Nanobody substitutions against YoeB

Target, the bacterial putative mRNA interferase YoeB: MNYTWEITNEAQLHFDFWSNSNNKSILRKIEKLVKEIDNSPRIGIGKPELLKRDLSGYWSRRINSEHRFVYHINDKDMIITIVSLRFHY

Starting nanobody, numbered sequentially: QVQLVESGGGLVRTGGSLRLSCAASGSYVSIFEAKWYRQAPGLQREWIATINFNGNTDYASSVEGRFTGSRENEETVYLYLNNLEPEDTAVYYCEVRLFLRTPTYWGQGTQVTVSS

Predicted structure:
């Protein structure tokens, strides 16, 4: 099963930040999370967590101790949207 | 700046084999999906193989069983060309889509020439 992947403008800026700083470990982790989420969007690596309060309905995976992969799952249209790739700032 | 380079082409006799390489370079690159095309003189560009991010491959019927696509790593994919025939003579191109980048990227192509 394969989802269509979208990315918000904010998350794109986060990805560009990591790419321009050539942070390979973070970029590799993001890729691994994308592959994992596409196969099993609610279980797997990175301690998947359903967020609450202002981000209710969004999911989170750990990139590392400081940063989170935040995404939304639309099973009706088979779309996953990346909302944030940087957190704690 | 992202660049895509095909290599591995050359002159080979009928029945021979070649390994084509498609390598992405830049600040950080990771191939999400790679497609191989070829264009013989006077003909339209023809899709021949796809290597998906999940490892699956698809082939055009004209090359299925003879050509094999594989991923070496995040930056490089291969196309193995076996049992080559003169009609396989063409410039071979790689088109890639990188993780979390919108446009696809094309290389300059690599010439394959199969002599009888």
């Amino acid at each position: 099963m394969n989802y269509t992947w979208e990315i918000t403008n904010e998350a794109q800026l986060h990805f560009d930040f990591w790419s321009n700083s050539n942070n390979k470990s973070i970029l590799r982790k993001i890729e691994k999370l994308v592959k994992e989420i596409d196969n099993s969007p609610r279980i797997g690596i990175g301690k998947p967590e359903l967020l609450k309060r202002d981000l209710s309905g969004y999911w989170s995976r750990r990139i590392n101790s400081e940063h989170r992969f935040v995404y939304h799952i639309n099973d009706k249209d088979m779309i996953i949207t990346i909302v944030s790739l940087r957190f704690h700032y | 700046q992202v660049q895509l380079v095909e290599s591995g082409g050359g002159l080979v006799r009928t029945g021979g084999s070649l390994r084509l390489s498609c390598a992405a370079s830049g600040s950080y690159v990771s191939i999400f999906e790679a497609k191989w095309y070829r264009q013989a003189p006077g003909l339209q560009r023809e899709w021949i193989a796809t290597i998906n991010f999940n490892g699956n491959t698809d082939y055009a019927s004209s090359v299925e069983g003879r050509f094999t696509g594989s991923r070496e790593n995040e930056e490089t994919v291969y196309l193995y060309l076996n049992n080559l025939e003169p009609e396989d003579t063409a410039v071979y191109y790689c088109e890639v889509r990188l993780f979390l980048r919108t446009p696809t990227y094309w290389g300059q192509g690599t010439q394959v020439t199969v002599s009888s």

Nothing here was made or assayed; all structures and binding outcomes are predictions.

1. The first candidate was Y28W/F53Y/L100S. In CDR1, Y28 lay against target S19 and L27 and hydrogen-bonded to E31. In CDR2, F53 rested on target K35 and D38, while L100 in CDR3 touched target I7, F15 and I82. Predicted binding was worse than that of the starting design. No reliable pose emerged, but serine probably suited that hydrophobic patch poorly.

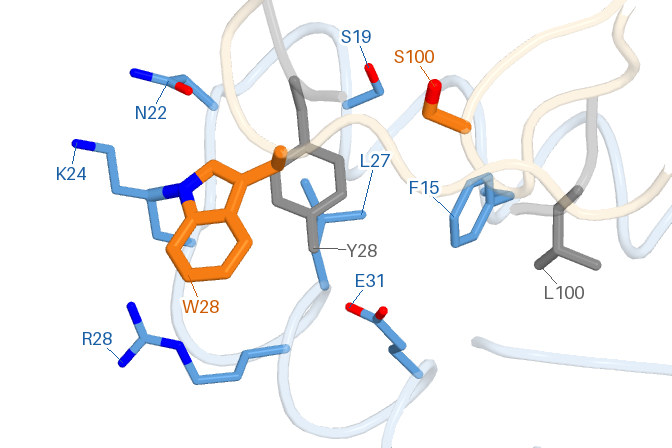
Y28W and L100S (old side chains gray, new orange) with target residues in blue, including F15, L27 and E31. Throughout, dashed lines are the polar contacts of just the one model drawn; the discussion ignores those that don't recur across predictions.

2. S30T replaced a CDR1 serine that hydrogen-bonded to target E31. The computed verdict was destabilizing for binding. The new contacts were uncertain; since threonine keeps the hydroxyl, its extra methyl may have been hard to accommodate.

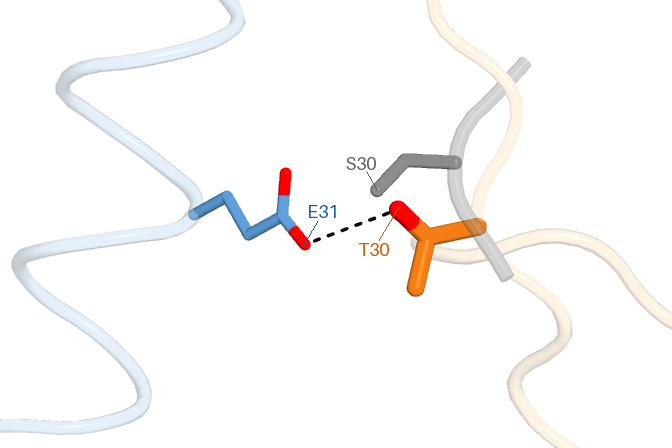
S30T with target E31.

3. Y28F/F53P removed the hydroxyl that bonded to target E31 and the ring lying on target K35 and D38. The predicted consequence was weakened binding, with no dependable pose. Either the missing hydrogen bond or proline's constraint on CDR2 could have been responsible.

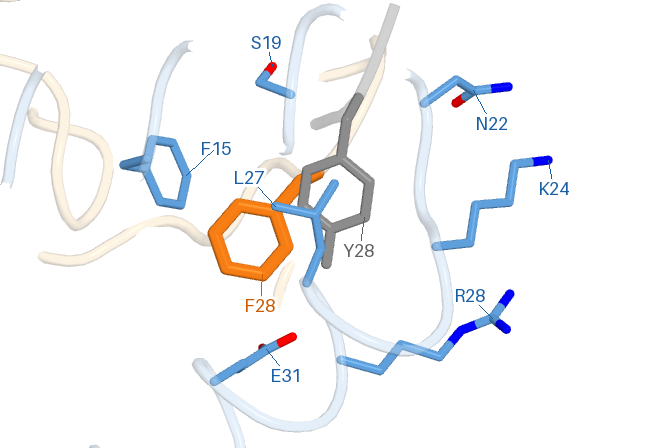
Y28F with target S19, L27 and E31.

4. Y28V/L100S shortened the side chains touching target L27 and F15, respectively. This candidate was expected to stick less well than the starting design. Its placement was unresolved, though the serine shared with candidate 1 again suggested lost hydrophobic contact.

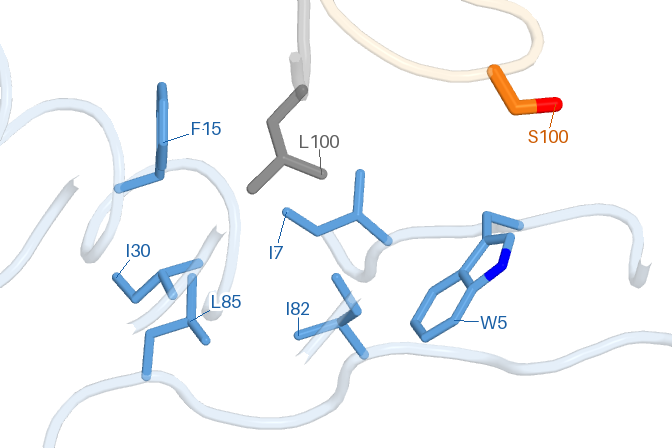
L100S, laid onto the earlier pose, with target I7, F15 and I82.

5. S27G/Y28T/L100P changed the same two positions plus S27, which grazed target S19 and N22. Relative to the start, it seemed to disfavor the modelled complex. No clear pose was found; glycine may have loosened CDR1, and proline may have disturbed the backbone hydrogen bond from L100 to target Q12.

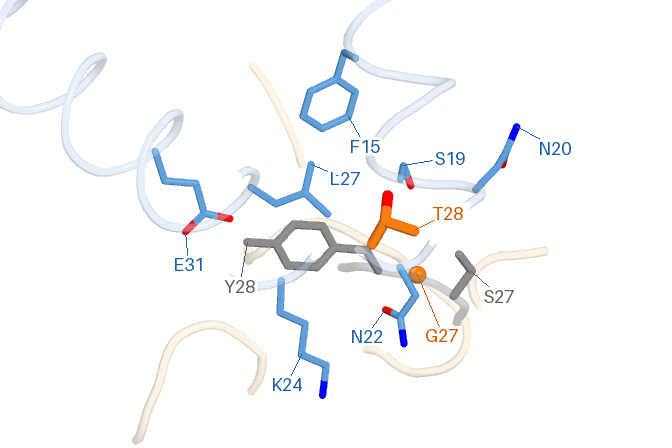
Y28T and S27G, laid onto the earlier pose, with target S19, N22 and E31.

6. N52D/F99Y altered a CDR2 asparagine with no lasting contact and a CDR3 ring resting on target E31 and V34. Predicted binding was better than at the start, and this became the current lead. D52 touched target M1 and hydrogen-bonded to its backbone, while Y99 kept the old ring's partners. Binder R97 gained a hydrogen bond to the target W5 backbone, and framework E75 lost its salt bridge to target R28. The new bonds may have helped, but neither substitution was tried alone.

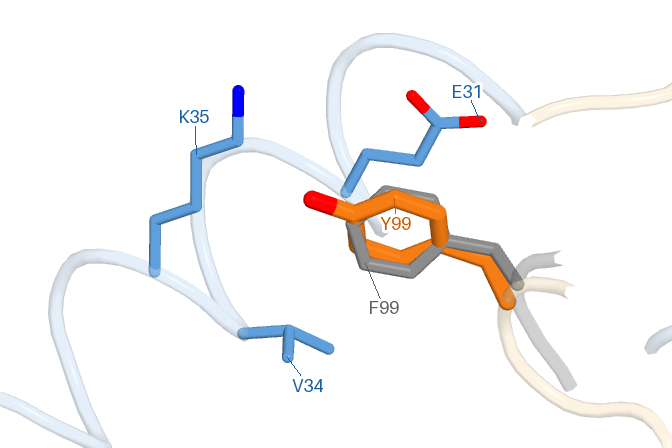
F99Y with target E31, V34 and K35.

7. S30D/R97S/L100I changed residues hydrogen-bonded to target E31, W5 and Q12, respectively. The computed verdict was strongly destabilizing, and the pose was unreliable. Aspartate probably repelled target E31, and serine likely lacked arginine's reach toward target W5.

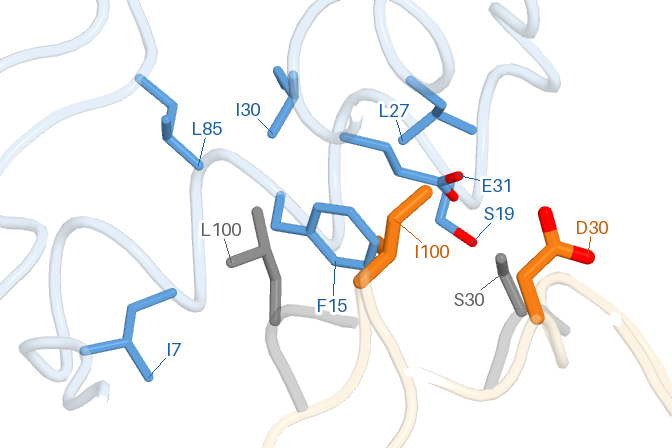
L100I and S30D, superposed on the earlier pose, with target I7, F15 and E31.

8. S30I/E33V/T102Q replaced the serine bonded to target E31, a CDR1 glutamate against target M1, and a CDR3 threonine bonded to target Q12. Greatly weakened binding was predicted. No trustworthy pose separated the effects, although isoleucine could not have supplied the serine's side-chain hydrogen bond.

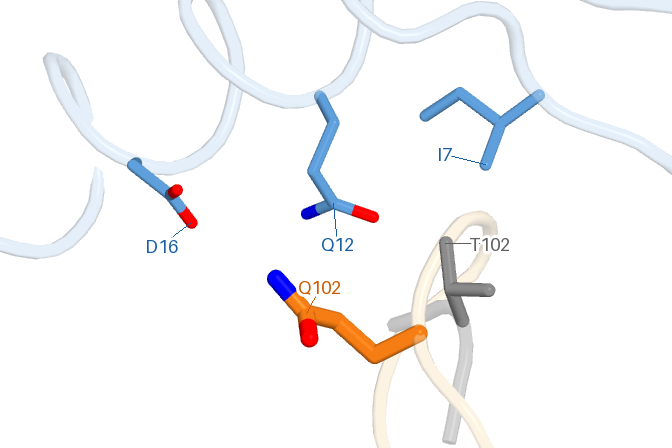
T102Q, superposed on the earlier pose, with target I7, Q12 and D16.

9. F32V removed a CDR1 ring nestled against target M1, W5 and V34. The binder bearing it was expected to stick far less well than the current lead. Its contacts were unresolved, but valine was probably too short to span those residues.

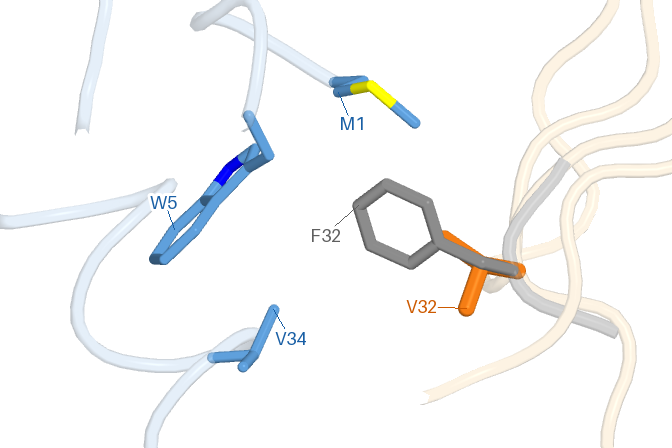
F32V, laid onto the earlier pose, with target M1, W5 and V34.

10. D52I replaced the aspartate bonded to the target M1 backbone. Relative to the current lead, it appeared to strongly disfavor the modelled complex. No dependable pose remained, and a branched, nonpolar side chain plausibly fitted badly beside that polar backbone.

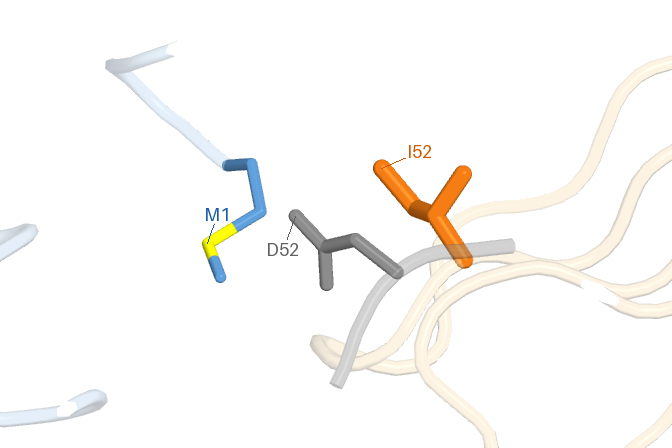
D52I with target M1.

11. F32M/F53Y/T102S altered the ring on target W5, the ring on target K35 and D38, and the threonine bonded to target Q12. Predicted binding was far worse than that of the current lead. Without a reliable pose, the cost of these fairly conservative substitutions went unexplained.

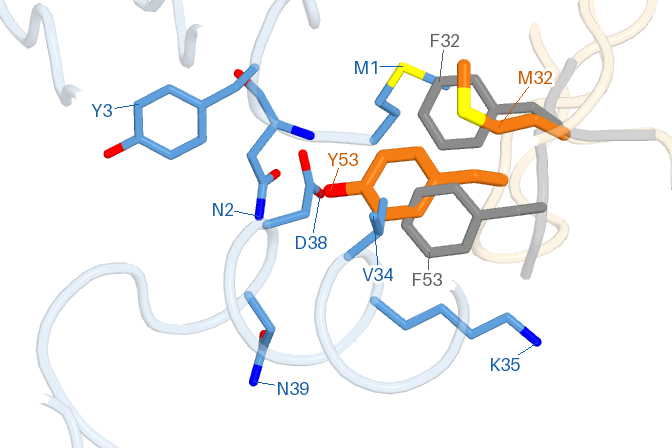
F53Y and F32M, superposed on the earlier pose, with target M1, V34, K35 and D38.

12. Y28V/N56R changed the tyrosine touching target L27 and E31 and a CDR2 asparagine with no steady partner. The computed verdict was stabilizing, making this the current lead. R56 formed a salt bridge with target D38. V28 touched target N22, K24 and L27, and its backbone bonded to target R28. Binder V29 reached target F15 and binder S30 gained hydrogen bonds, while F32 left target M1 and W5 and binder D52 lost its bond to target M1. Either the charge pairing or the rearranged CDR1 could explain the gain.

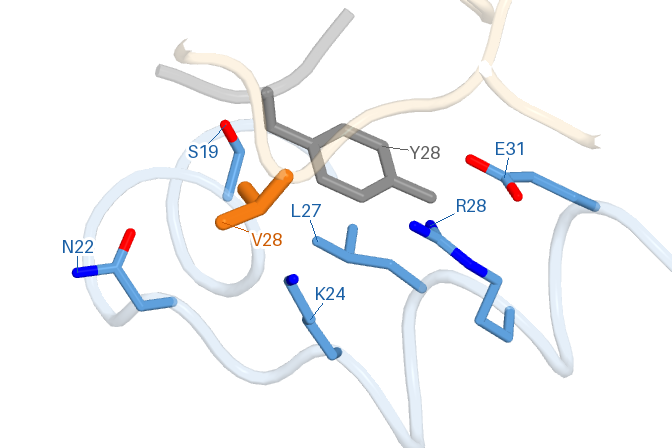
Y28V with target N22, K24, L27 and R28.

13. F53L replaced the ring lying across target V34, K35 and D38. The predicted consequence was strengthened binding, and the substitution was carried forward. Leucine kept those partners and binder R56 gained a hydrogen bond to target N39, although V28 lost contacts with target N22 and R28. The smaller hydrophobic side chain may have let CDR2 settle better against the helix.

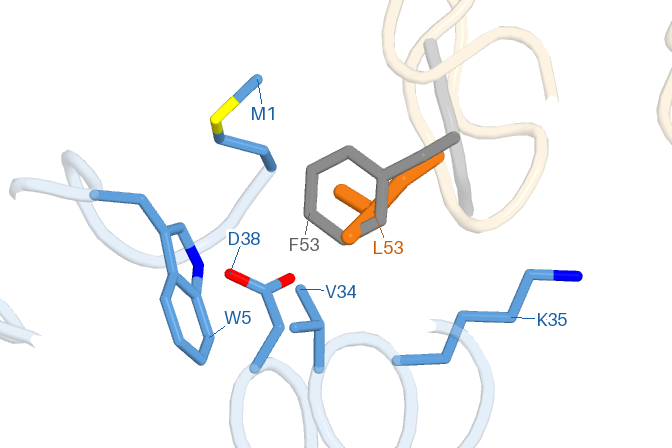
F53L with target V34, K35 and D38.

14. V28Y/E33A changed the valine on target L27 and a glutamate that no longer had a steady contact. This candidate was expected to stick less well than the current lead. Y28 regained its hydrogen bond to target E31 and A33 stayed unengaged, but binder N54 lost its bond to target D38. Alanine may have affected CDR2 indirectly, though its role was not isolated.

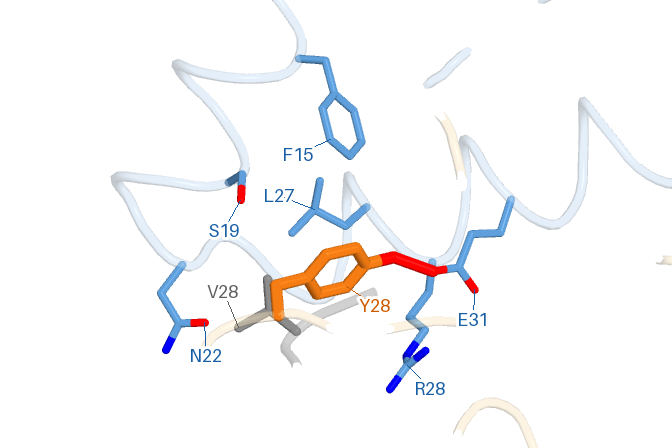
V28Y with target L27, R28 and E31.

15. V28Y/L100F/T102E altered that same valine, the leucine on target I7, F15 and I82, and a threonine by then without a steady partner. It seemed to favor the modelled complex and became the current lead. Y28 lay along target K24, L27, R28 and E31, hydrogen-bonding to the last two. F100 kept leucine's contacts and added target V34, while E102 made no lasting contact. Fuller coverage of the hydrophobic patch was a plausible reason, but the three substitutions shared the result.

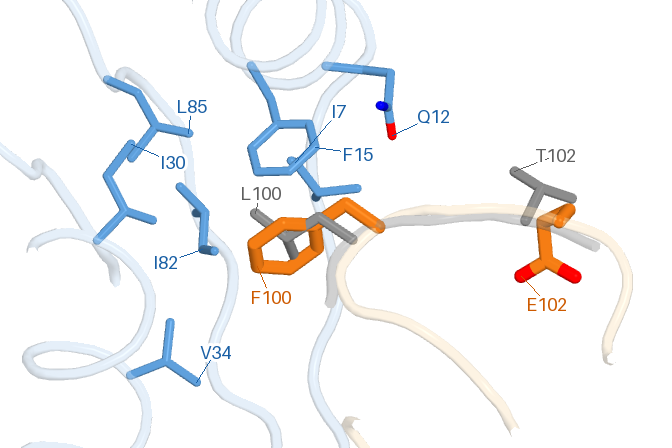
L100F and T102E with target I7, Q12, F15, V34 and I82.

16. N54Q/Y99F/T104S changed a CDR2 asparagine bonded to target D38, N39 and the K35 backbone, the tyrosine on target E31 and V34, and an unengaged CDR3 threonine. Predicted binding was far worse than that of the current lead. F99 kept the same partners and S104 had none, but Q54 lost its packing against target K35. Both Q54 and R56 lost bonds to target N39, and binder L53 left target V34. The longer glutamine probably upset a closely fitted network.

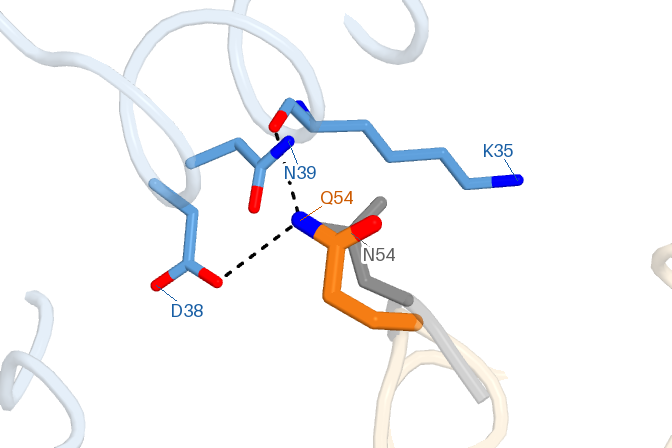
N54Q with target K35, D38 and N39.

17. L53K/Y99I/F100V replaced side chains that converged on target V34. The computed verdict was strongly destabilizing, with no reliable placement. Lysine may have been repelled by target K35, and the smaller CDR3 residues probably covered less hydrophobic surface.

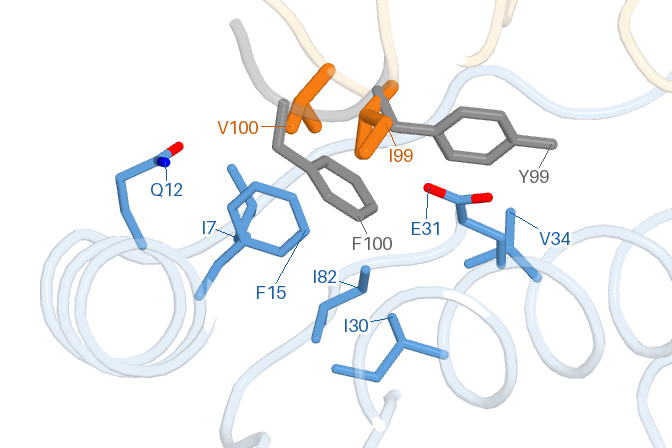
F100V and Y99I, laid onto the earlier pose, with target F15, E31 and V34.

18. S27F/R56L changed a serine that brushed target K24 and the arginine paired with target D38 and N39. The predicted consequence was greatly weakened binding. The pose was uncertain; losing the salt bridge was a likely cause, though added bulk in CDR1 could also have mattered.

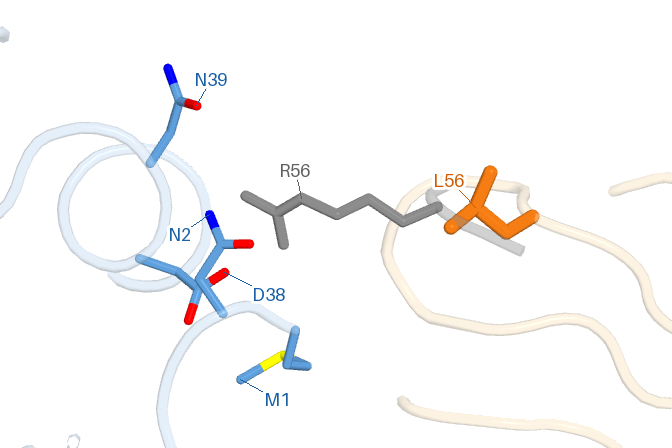
R56L with target D38 and N39.

Candidate 15 was the best overall, with a confidently modelled interface and far better predicted binding than the start. It carried N52D/F53L/N56R/F99Y/L100F/T102E.

Final sequence: QVQLVESGGGLVRTGGSLRLSCAASGSYVSIFEAKWYRQAPGLQREWIATIDLNGRTDYASSVEGRFTGSRENEETVYLYLNNLEPEDTAVYYCEVRLYFREPTYWGQGTQVTVSS

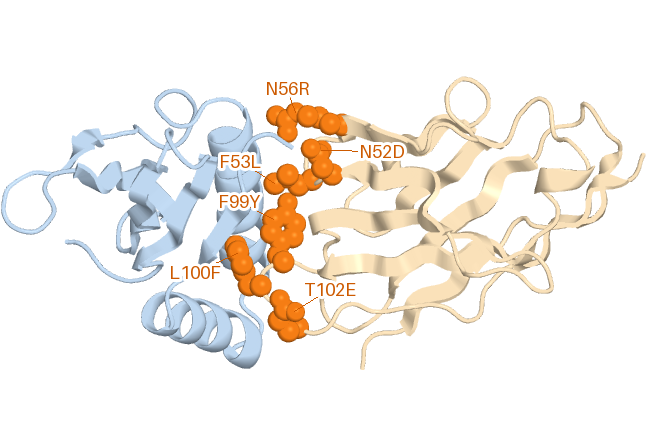
The final complex, with the target pale blue, the binder pale orange and side chains that differ from the start as orange spheres.

The predictions favored large hydrophobic side chains in CDR3: F100 against target I7, F15, V34 and I82, and Y99 over target E31 and V34. In CDR2 they favored leucine at 53 on the target helix, a short amide at 54 and arginine at 56, the last two engaging target D38 and N39. In CDR1, the favored design used Y28 and a small S30 to hydrogen-bond to target E31, with F32 against target W5, although valine at 28 also appeared in leads. Framework E74 and E75 formed salt bridges with target K35 and R28, respectively.

Single substitutions argued against threonine at binder position 30, valine at 32 and isoleucine at 52, even though D52 ended near the like charge of target D38. Less directly, combined substitutions suggested avoiding small or polar residues at 100, a longer amide at 54, proline, tyrosine or lysine at 53, and loss of the positive charge at 56.